# Fitting a nanobody to a HicA toxin

How does a binder grip a small hydrophobic patch surrounded by charges? That was the problem posed by our target, a type II toxin-antitoxin system HicA family toxin from a Chloroflexota bacterium. Its site mixed alanine and leucine with acidic and basic side chains and exposed backbone.

The target: MPRRPRVTGRKVAKVLEKAGFILSRTRGSHHIYRHPESGRRVTVPVHRGRIIPPGTLANILRQAGLNWEDFEGLL

The starting nanobody: EVQLQASGGGFVQPGGSLRLSCAASGYTGGILAMGWFRQAPGKEREFVSAIGVRLFPGTYYADSVKGRFTISRDNSKNTVYLQMNSLRAEDTATYYCAPARIYRNLADESNYDYWGQGTQVTVSS

Co-folded model of the target and the binder:
């Protein structure tokens, strides 16, 4: 398996913003990002100081249309 | 480090067509768009066209080329193409391609970082 960076939801949100995603709304700890041109929707759990679980991070990248190399290149 | 190779330039008469290619090799992680810029002697580099790569669907054109130029991509080859039709003398320039690691304001050359070698397009009667 490719390496799995340990990142917070805040770090993930910065990557999504570089990729053109905009925070659309929040539901509790769930921050919902949308890409205005592609229509993609990504839900990011944001808990202060917490590392996103590896499976959740993988799902976020899939929803965003990013592979692991893209994620690492945007950190 | 990413390496971009622009090719396909040449000499054409006004009204002619050319197809430029920009092939990416090396490390391409985090490249979200590819842009074409051009520079004529004695002038500043100007935006021509840009396209999102992978699952980013947008295409963008400078007003001066809309309707004449078409940008496209082949993700399996990490290559973008610029089909230039109805060429005019003012299109004469060196054409450069470059990658962007941010998917915003793709007409702004400050969002692109590696410029590679260009390819010369000359439109002359």
């Amino acid at each position: 398996m490719p390496r799995r960076p340990r990142v917070t939801g805040r770090k993930v949100a910065k990557v999504l913003e570089k990729a053109g995603f905009i925070l659309s709304r929040t539901r509790g700890s769930h921050h919902i990002y949308r890409h205005p041109e592609s229509g993609r929707r990504v839900t990011v759990p944001v808990h202060r100081g917490r590392i996103i679980p590896p499976g959740t991070l993988a799902n976020i990248l899939r929803q965003a249309g990013l592979n692991w190399e893209d994620f690492e290149g945007l950190l | 480090e990413v390496q971009l190779q622009a090719s396909g330039g040449g000499f054409v008469q006004p009204g002619g067509s050319l197809r430029l290619s920009c092939a990416a090799s090396g490390y391409t992680g985090g490249i979200l768009a590819m842009g074409w810029f051009r520079q004529a002697p004695g002038k500043e580099r100007e935006f021509v066209s840009a396209i999102g790569v992978r699952l980013f669907p947008g295409t963008y054109y400078a007003d001066s080329v809309k309707g004449r130029f078409t940008i496209s991509r082949d993700n399996s080859k990490n290559t973008v193409y610029l089909q230039m039709n109805s060429l005019r003398a003012e299109d004469t320039a060196t054409y450069y391609c470059a990658p962007a690691r941010i998917y915003r304001n793709l007409a702004d050359e400050s969002n692109y970082d590696y410029w590679g070698q260009g390819t010369q397009v000359t439109v002359s009667s």

All the structures were predicted, and every verdict on binding was computed from them, not measured. Numbering runs sequentially along each chain, without an antibody scheme.

At the outset, the binder's L32, F56 and Y103 gathered around the target's A19, while the binder's R54 formed a salt bridge with target D70. Each variant made one swap in the best design so far, which I'll call the incumbent.

## 1. L32->Y

With L32->Y in CDR1, the prediction was that the incumbent would be roughly matched as a binder. Leucine had rested against the target's A19 and L74. Tyrosine found no lasting partner, and the pose shifted. CDR1 lost hydrogen bonds to target E69 and D70, while CDR3 gained others to H35 and G20. Perhaps the gains offset the losses. The starting design stayed.

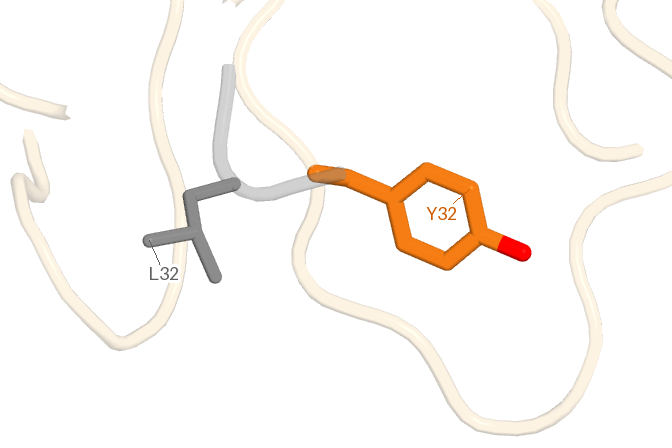
L32->Y, with the old binder laid onto the new pose, the old side chain gray and the new orange; target residues, blue elsewhere, were too distant to draw. Each close-up shows one of several predicted models, with close polar atoms joined by dashes; the text follows the consensus of the predictions, so the two can differ.

## 2. I102->L

According to the model, I102->L in CDR3 likely diminished binding. Isoleucine had lain against the target's K18, and with leucine the binder could not be placed reliably. These side chains are isomers, so the difference may have come from shape more than from hydrophobicity.

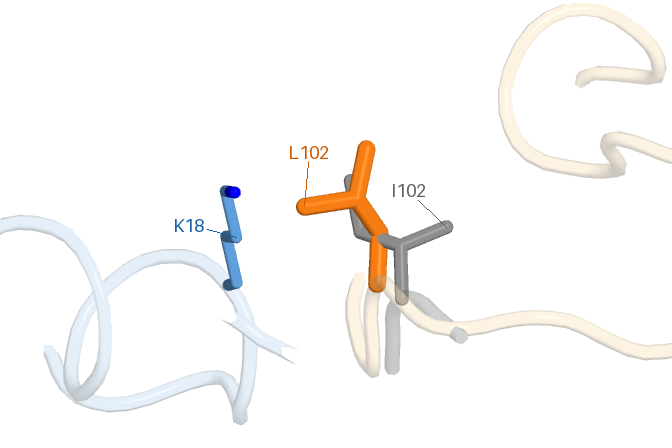
I102->L beside the target's K18.

## 3. L55->Q

For L55->Q in CDR2, the computed call was essentially unchanged binding. Leucine had touched the target's R40 and G65. Glutamine gave up R40, stayed against G65 and hydrogen-bonded to its backbone. Apparently a polar contact could stand in for a nonpolar one here, but the tie left leucine in place.

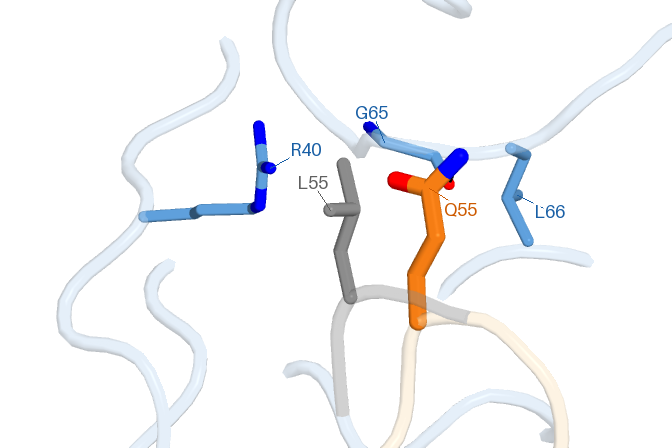
L55->Q with the target's R40, G65 and L66.

## 4. I102->E

When I102->E was evaluated, the variant was predicted to bind far more strongly than the incumbent. Glutamate lay against the target's K18, as isoleucine had. Next door, the binder's Y103 gained a backbone-to-backbone hydrogen bond with target G20 and packing against E37, and the binder's L32 reached target D70.

An acid beside a lysine suggests favorable electrostatics, which neither isoleucine nor leucine could offer. That is an inference, since no salt bridge appeared. This variant became the incumbent, and E102 was carried forward.

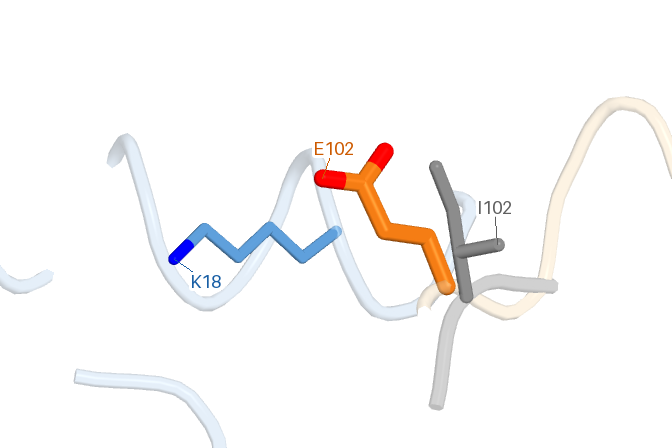
I102->E beside the target's K18.

## 5. G58->D

The G58->D variant was compared with the new incumbent, and its predicted binding was judged far worse. This CDR2 glycine had hydrogen-bonded through its backbone to the target's E37. With aspartate, no dependable complex emerged. Adding a side chain may have obstructed that close approach, and a negative charge near E37 could have compounded the trouble.

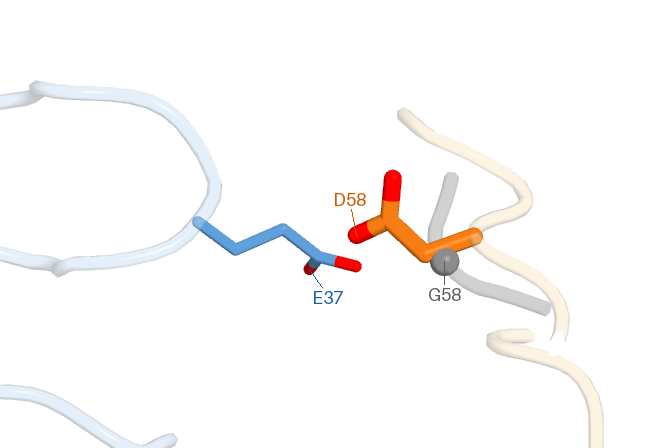
G58->D laid onto the earlier design's pose, with the target's E37.

## 6. G30->K

Now consider G30->K, in CDR1: modelled affinity fell far below the incumbent's. The glycine backbone had made a hydrogen bond to the target's D70. You might expect a lysine to suit that acid, yet the model could not settle on a binding mode. Room for the backbone, or glycine's unusual flexibility, may have mattered more than charge.

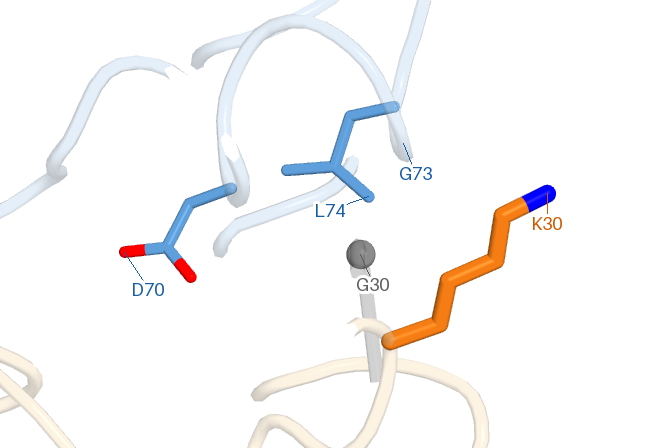
G30->K with the target's D70, G73 and L74.

## 7. G58->F

With G58->F, the incumbent was expected to remain the better binder by far. Where glycine had offered its backbone to the target's E37, phenylalanine left the whole placement uncertain. Both an acid and a neutral ring had now fared badly here, pointing toward a need for glycine's small size or conformational freedom.

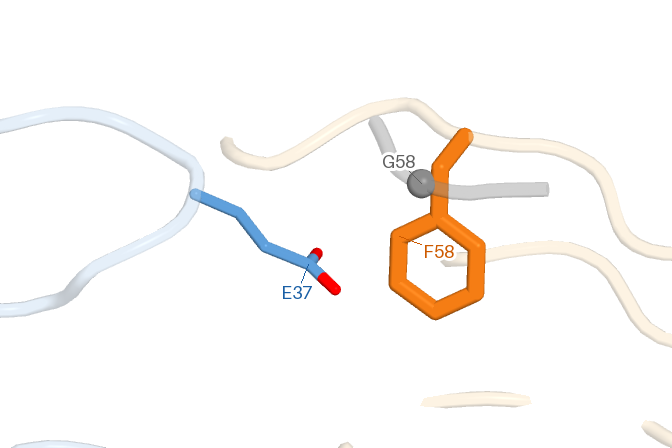
G58->F beside the target's E37.

## 8. L32->R

From what the model said, L32->R likely weakened binding a great deal. In the incumbent, this leucine nestled among the target's A19, L66 and D70. Arginine yielded no trustworthy pose. Burying a charge against alanine and leucine probably cost more than any attraction to D70 could repay.

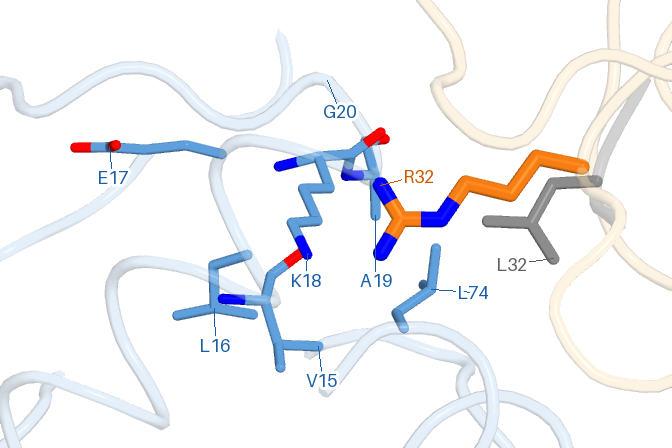
L32->R laid onto the earlier design's pose, with the target's V15 through G20 and L74.

## 9. Y103->D

The call on Y103->D, in CDR3, was a large loss of predicted binding. Tyrosine had paired its backbone with those of the target's K18 and G20, leaned on A19, H35 and E37, and hydrogen-bonded to E37. The aspartate variant could not be positioned with confidence. A short acid presumably covered little of that surface and risked repelling E37.

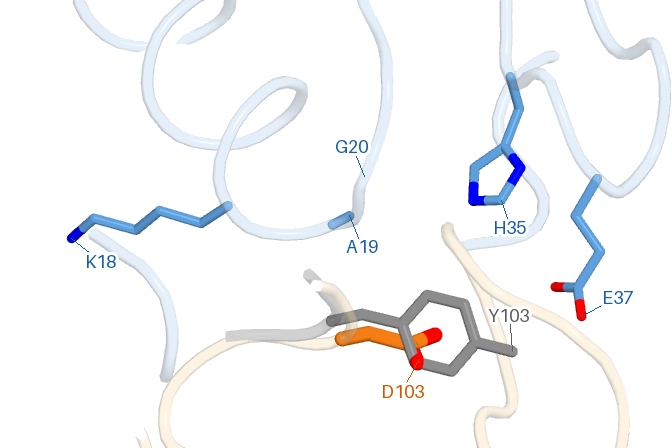
Y103->D laid onto the earlier design's pose, with the target's K18, A19, G20, H35 and E37.

## 10. L32->D

On evaluation, L32->D gave a nanobody expected to bind far more weakly than the incumbent. Leucine's seat against the target's A19, L66 and D70 gave way to an unresolved arrangement. A carboxylate is costly to strip of water, and this one would also have faced D70. Neither sign of charge seemed to suit the position.

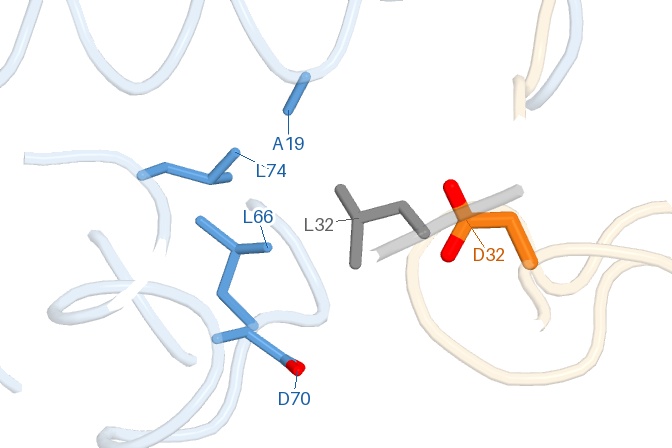
L32->D with the target's A19, L66, D70 and L74.

## 11. Y103->M

Set against the incumbent, Y103->M was judged far worse in computed binding. Methionine kept the backbone bond with the target's K18 and the contact with A19, but lost those with G20, H35 and E37. The binder's L32 also parted from target D70. New packing by the binder's Y27 and R54, against target E69 and D70, did not compensate.

Taken with the aspartate result, this suggested that the site favored tyrosine's broad ring and polar tip, although no variant separated the two.

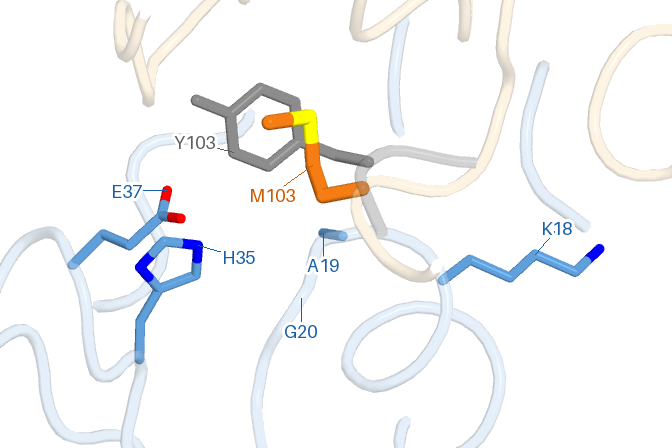
Y103->M with the target's K18, A19, G20, H35 and E37.

## 12. T28->R

Take T28->R, in CDR1: predicted affinity was lowered relative to the incumbent. Threonine had only grazed the target's D70, and arginine made no consistent contact. Meanwhile the neighboring binder residue, Y27, lost its hydrogen bond to the backbone of target E69. The cost may therefore have been indirect, through a disturbance of the loop.

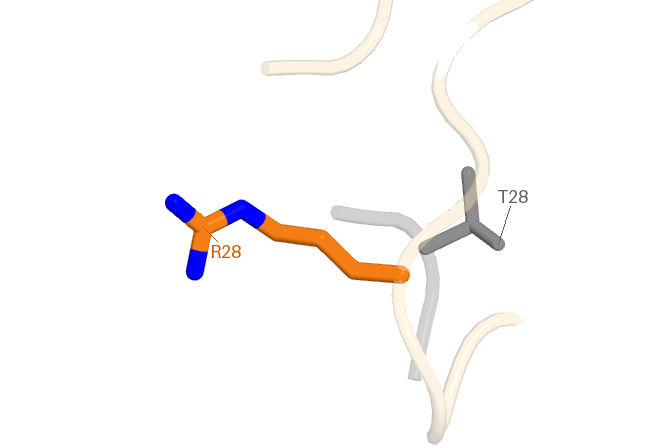
T28->R, with no target residue near enough to draw.

## 13. L32->K

Had L32->K gone ahead, it would have replaced the incumbent with a far weaker predicted binder. Leucine had fitted against the target's A19, L66 and D70, whereas lysine produced no convincing complex. Its long hydrocarbon stem apparently could not make up for its charged end, in keeping with arginine and aspartate here.

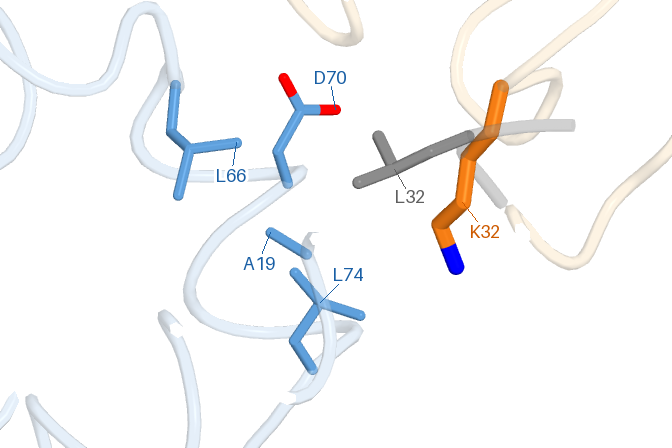
L32->K with the target's A19, L66, D70 and L74.

## 14. G30->D

The model indicated that G30->D likely diminished binding sharply. Glycine had bonded through its backbone to the target's D70, and with aspartate the binder's position became unreliable. Repulsion between acids is a tempting explanation, but remember that lysine also fared badly. The loss of glycine itself was the simpler reading of both.

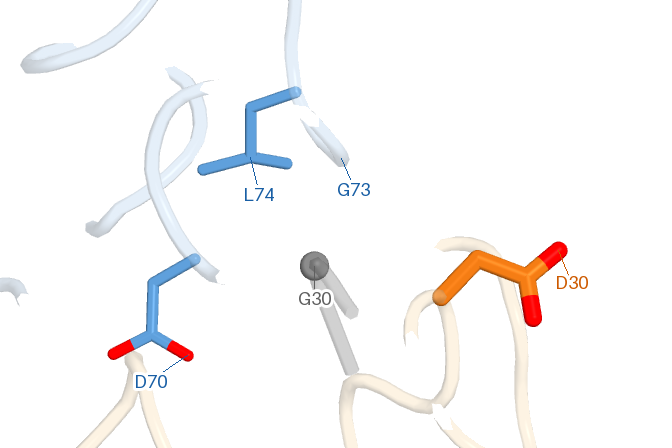
G30->D with the target's D70, G73 and L74.

## 15. R104->G

For R104->G, in CDR3, the computed verdict was greatly weakened binding. Arginine had lain along the target's E17 and hydrogen-bonded to its backbone. Glycine left no well-defined pose. Removing the side chain could have cost both contact surface and a positive charge near that acid, and might have loosened the loop.

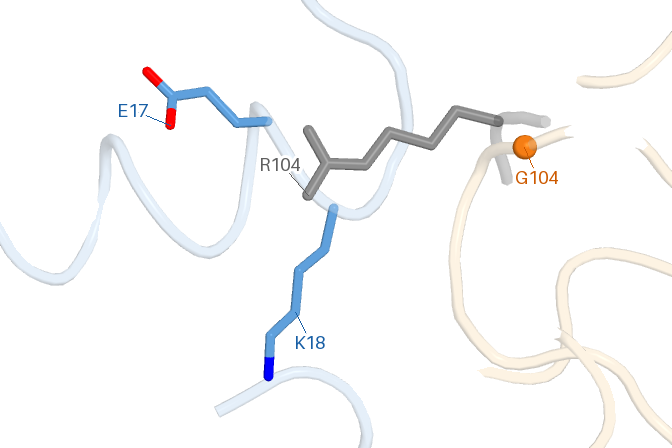
R104->G with the target's E17 and K18.

## 16. P57->K

Evaluated next, P57->K in CDR2 was predicted to bind about as strongly as the incumbent. Proline had merely brushed the target's E37, and lysine formed no stable contact despite that nearby acid. The binder's Y103 lost its backbone bond with target G20, while its Y27 and R54 gained packing against target E69 and D70. These changes seemed to balance, and proline stayed.

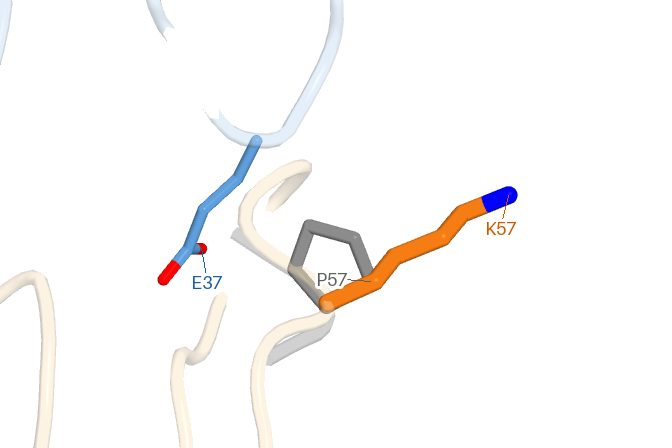
P57->K beside the target's E37.

## 17. R104->F

The R104->F variant was weighed against the incumbent, and its modelled binding was judged far worse. Arginine had engaged the target's E17, but phenylalanine gave no credible placement. Bulk alone thus seemed insufficient. Like glycine, phenylalanine lacks both the positive charge and the side-chain hydrogen-bond donors of arginine.

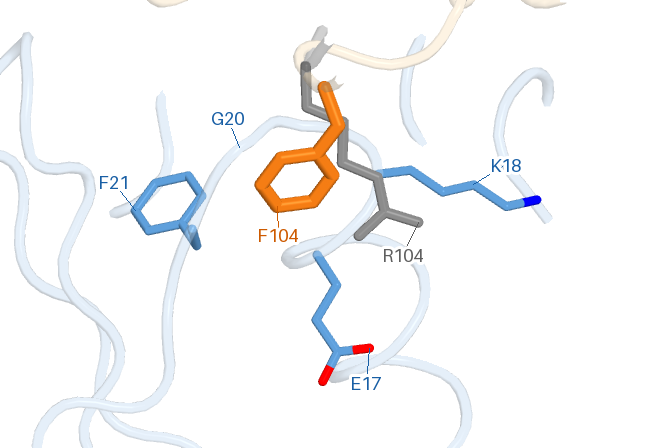
R104->F with the target's E17, K18, G20 and F21.

## 18. V53->L

Consider V53->L, in CDR2: predicted affinity rose above the incumbent's. Neither valine nor leucine made sustained contact with the target, so the contacts did not explain the gain. The larger side chain might have supported the loop carrying the binder's R54 and F56, but that is speculation. This variant became the incumbent, carrying L53 alongside E102.

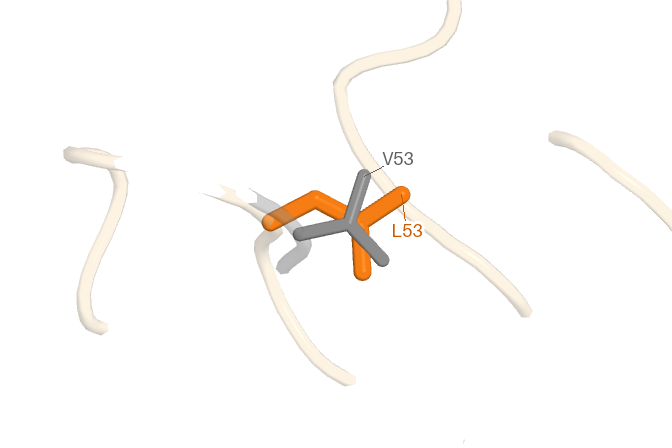
V53->L, with no target residue near enough to draw.

## 19. L32->I

Against L32->I, the incumbent was predicted to be much the better binder. Leucine by now touched the target's A19, L66, D70 and L74. Isoleucine kept only A19 and D70, and the binder's Y103 lost its backbone bond with target G20. Branching closer to the backbone probably kept isoleucine from reaching the target's leucines, so hydrophobicity alone was apparently not enough.

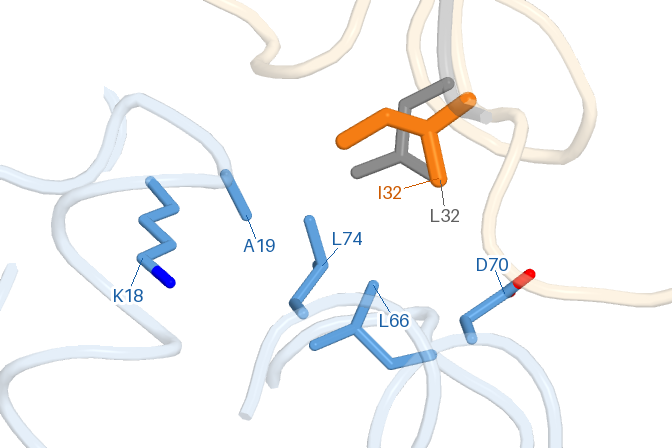
L32->I with the target's K18, A19, L66, D70 and L74.

## What this target wanted

The best design combined I102->E with V53->L. Its predicted binding was far better than that of the start, though confidence in its modelled interface was only moderate.

Its sequence: EVQLQASGGGFVQPGGSLRLSCAASGYTGGILAMGWFRQAPGKEREFVSAIGLRLFPGTYYADSVKGRFTISRDNSKNTVYLQMNSLRAEDTATYYCAPAREYRNLADESNYDYWGQGTQVTVSS

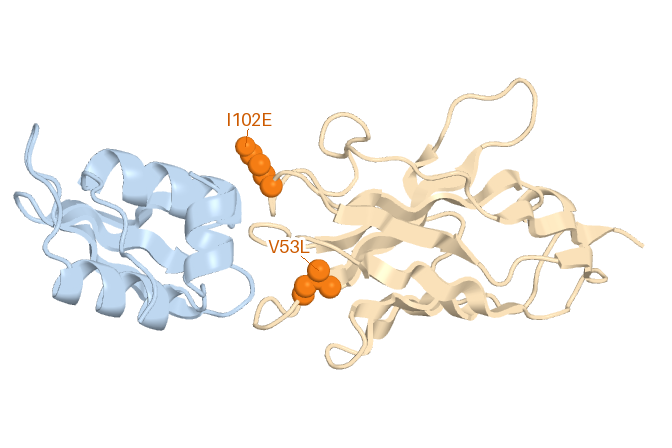
The whole final complex, with the target pale blue, the binder pale orange and the side chains from V53->L and I102->E as orange spheres.

So what should you take away? The predictions favored a closely fitted hydrophobic center around the target's A19. At binder position 32 that meant leucine: charges and isoleucine were very costly, and tyrosine only tied the starting design, in a shifted pose. At 103 it meant tyrosine, joining backbone hydrogen bonds to contacts with target H35 and E37. The binder's F56 shared that center, while its R54 and Y60 engaged target D70 and E37, but none of these three was varied.

Around the center, the predictions favored glutamate at binder position 102 beside target K18, arginine at 104 beside target E17, and leucine at 53, away from direct contact. Binder positions 55 and 57 each tolerated the one polar swap tried.

The predictions argued against replacing the binder's glycines at 30 and 58, and against adding a positive charge merely because a target acid lay nearby. At binder positions 28, 30, 32 and 57, that never improved computed binding.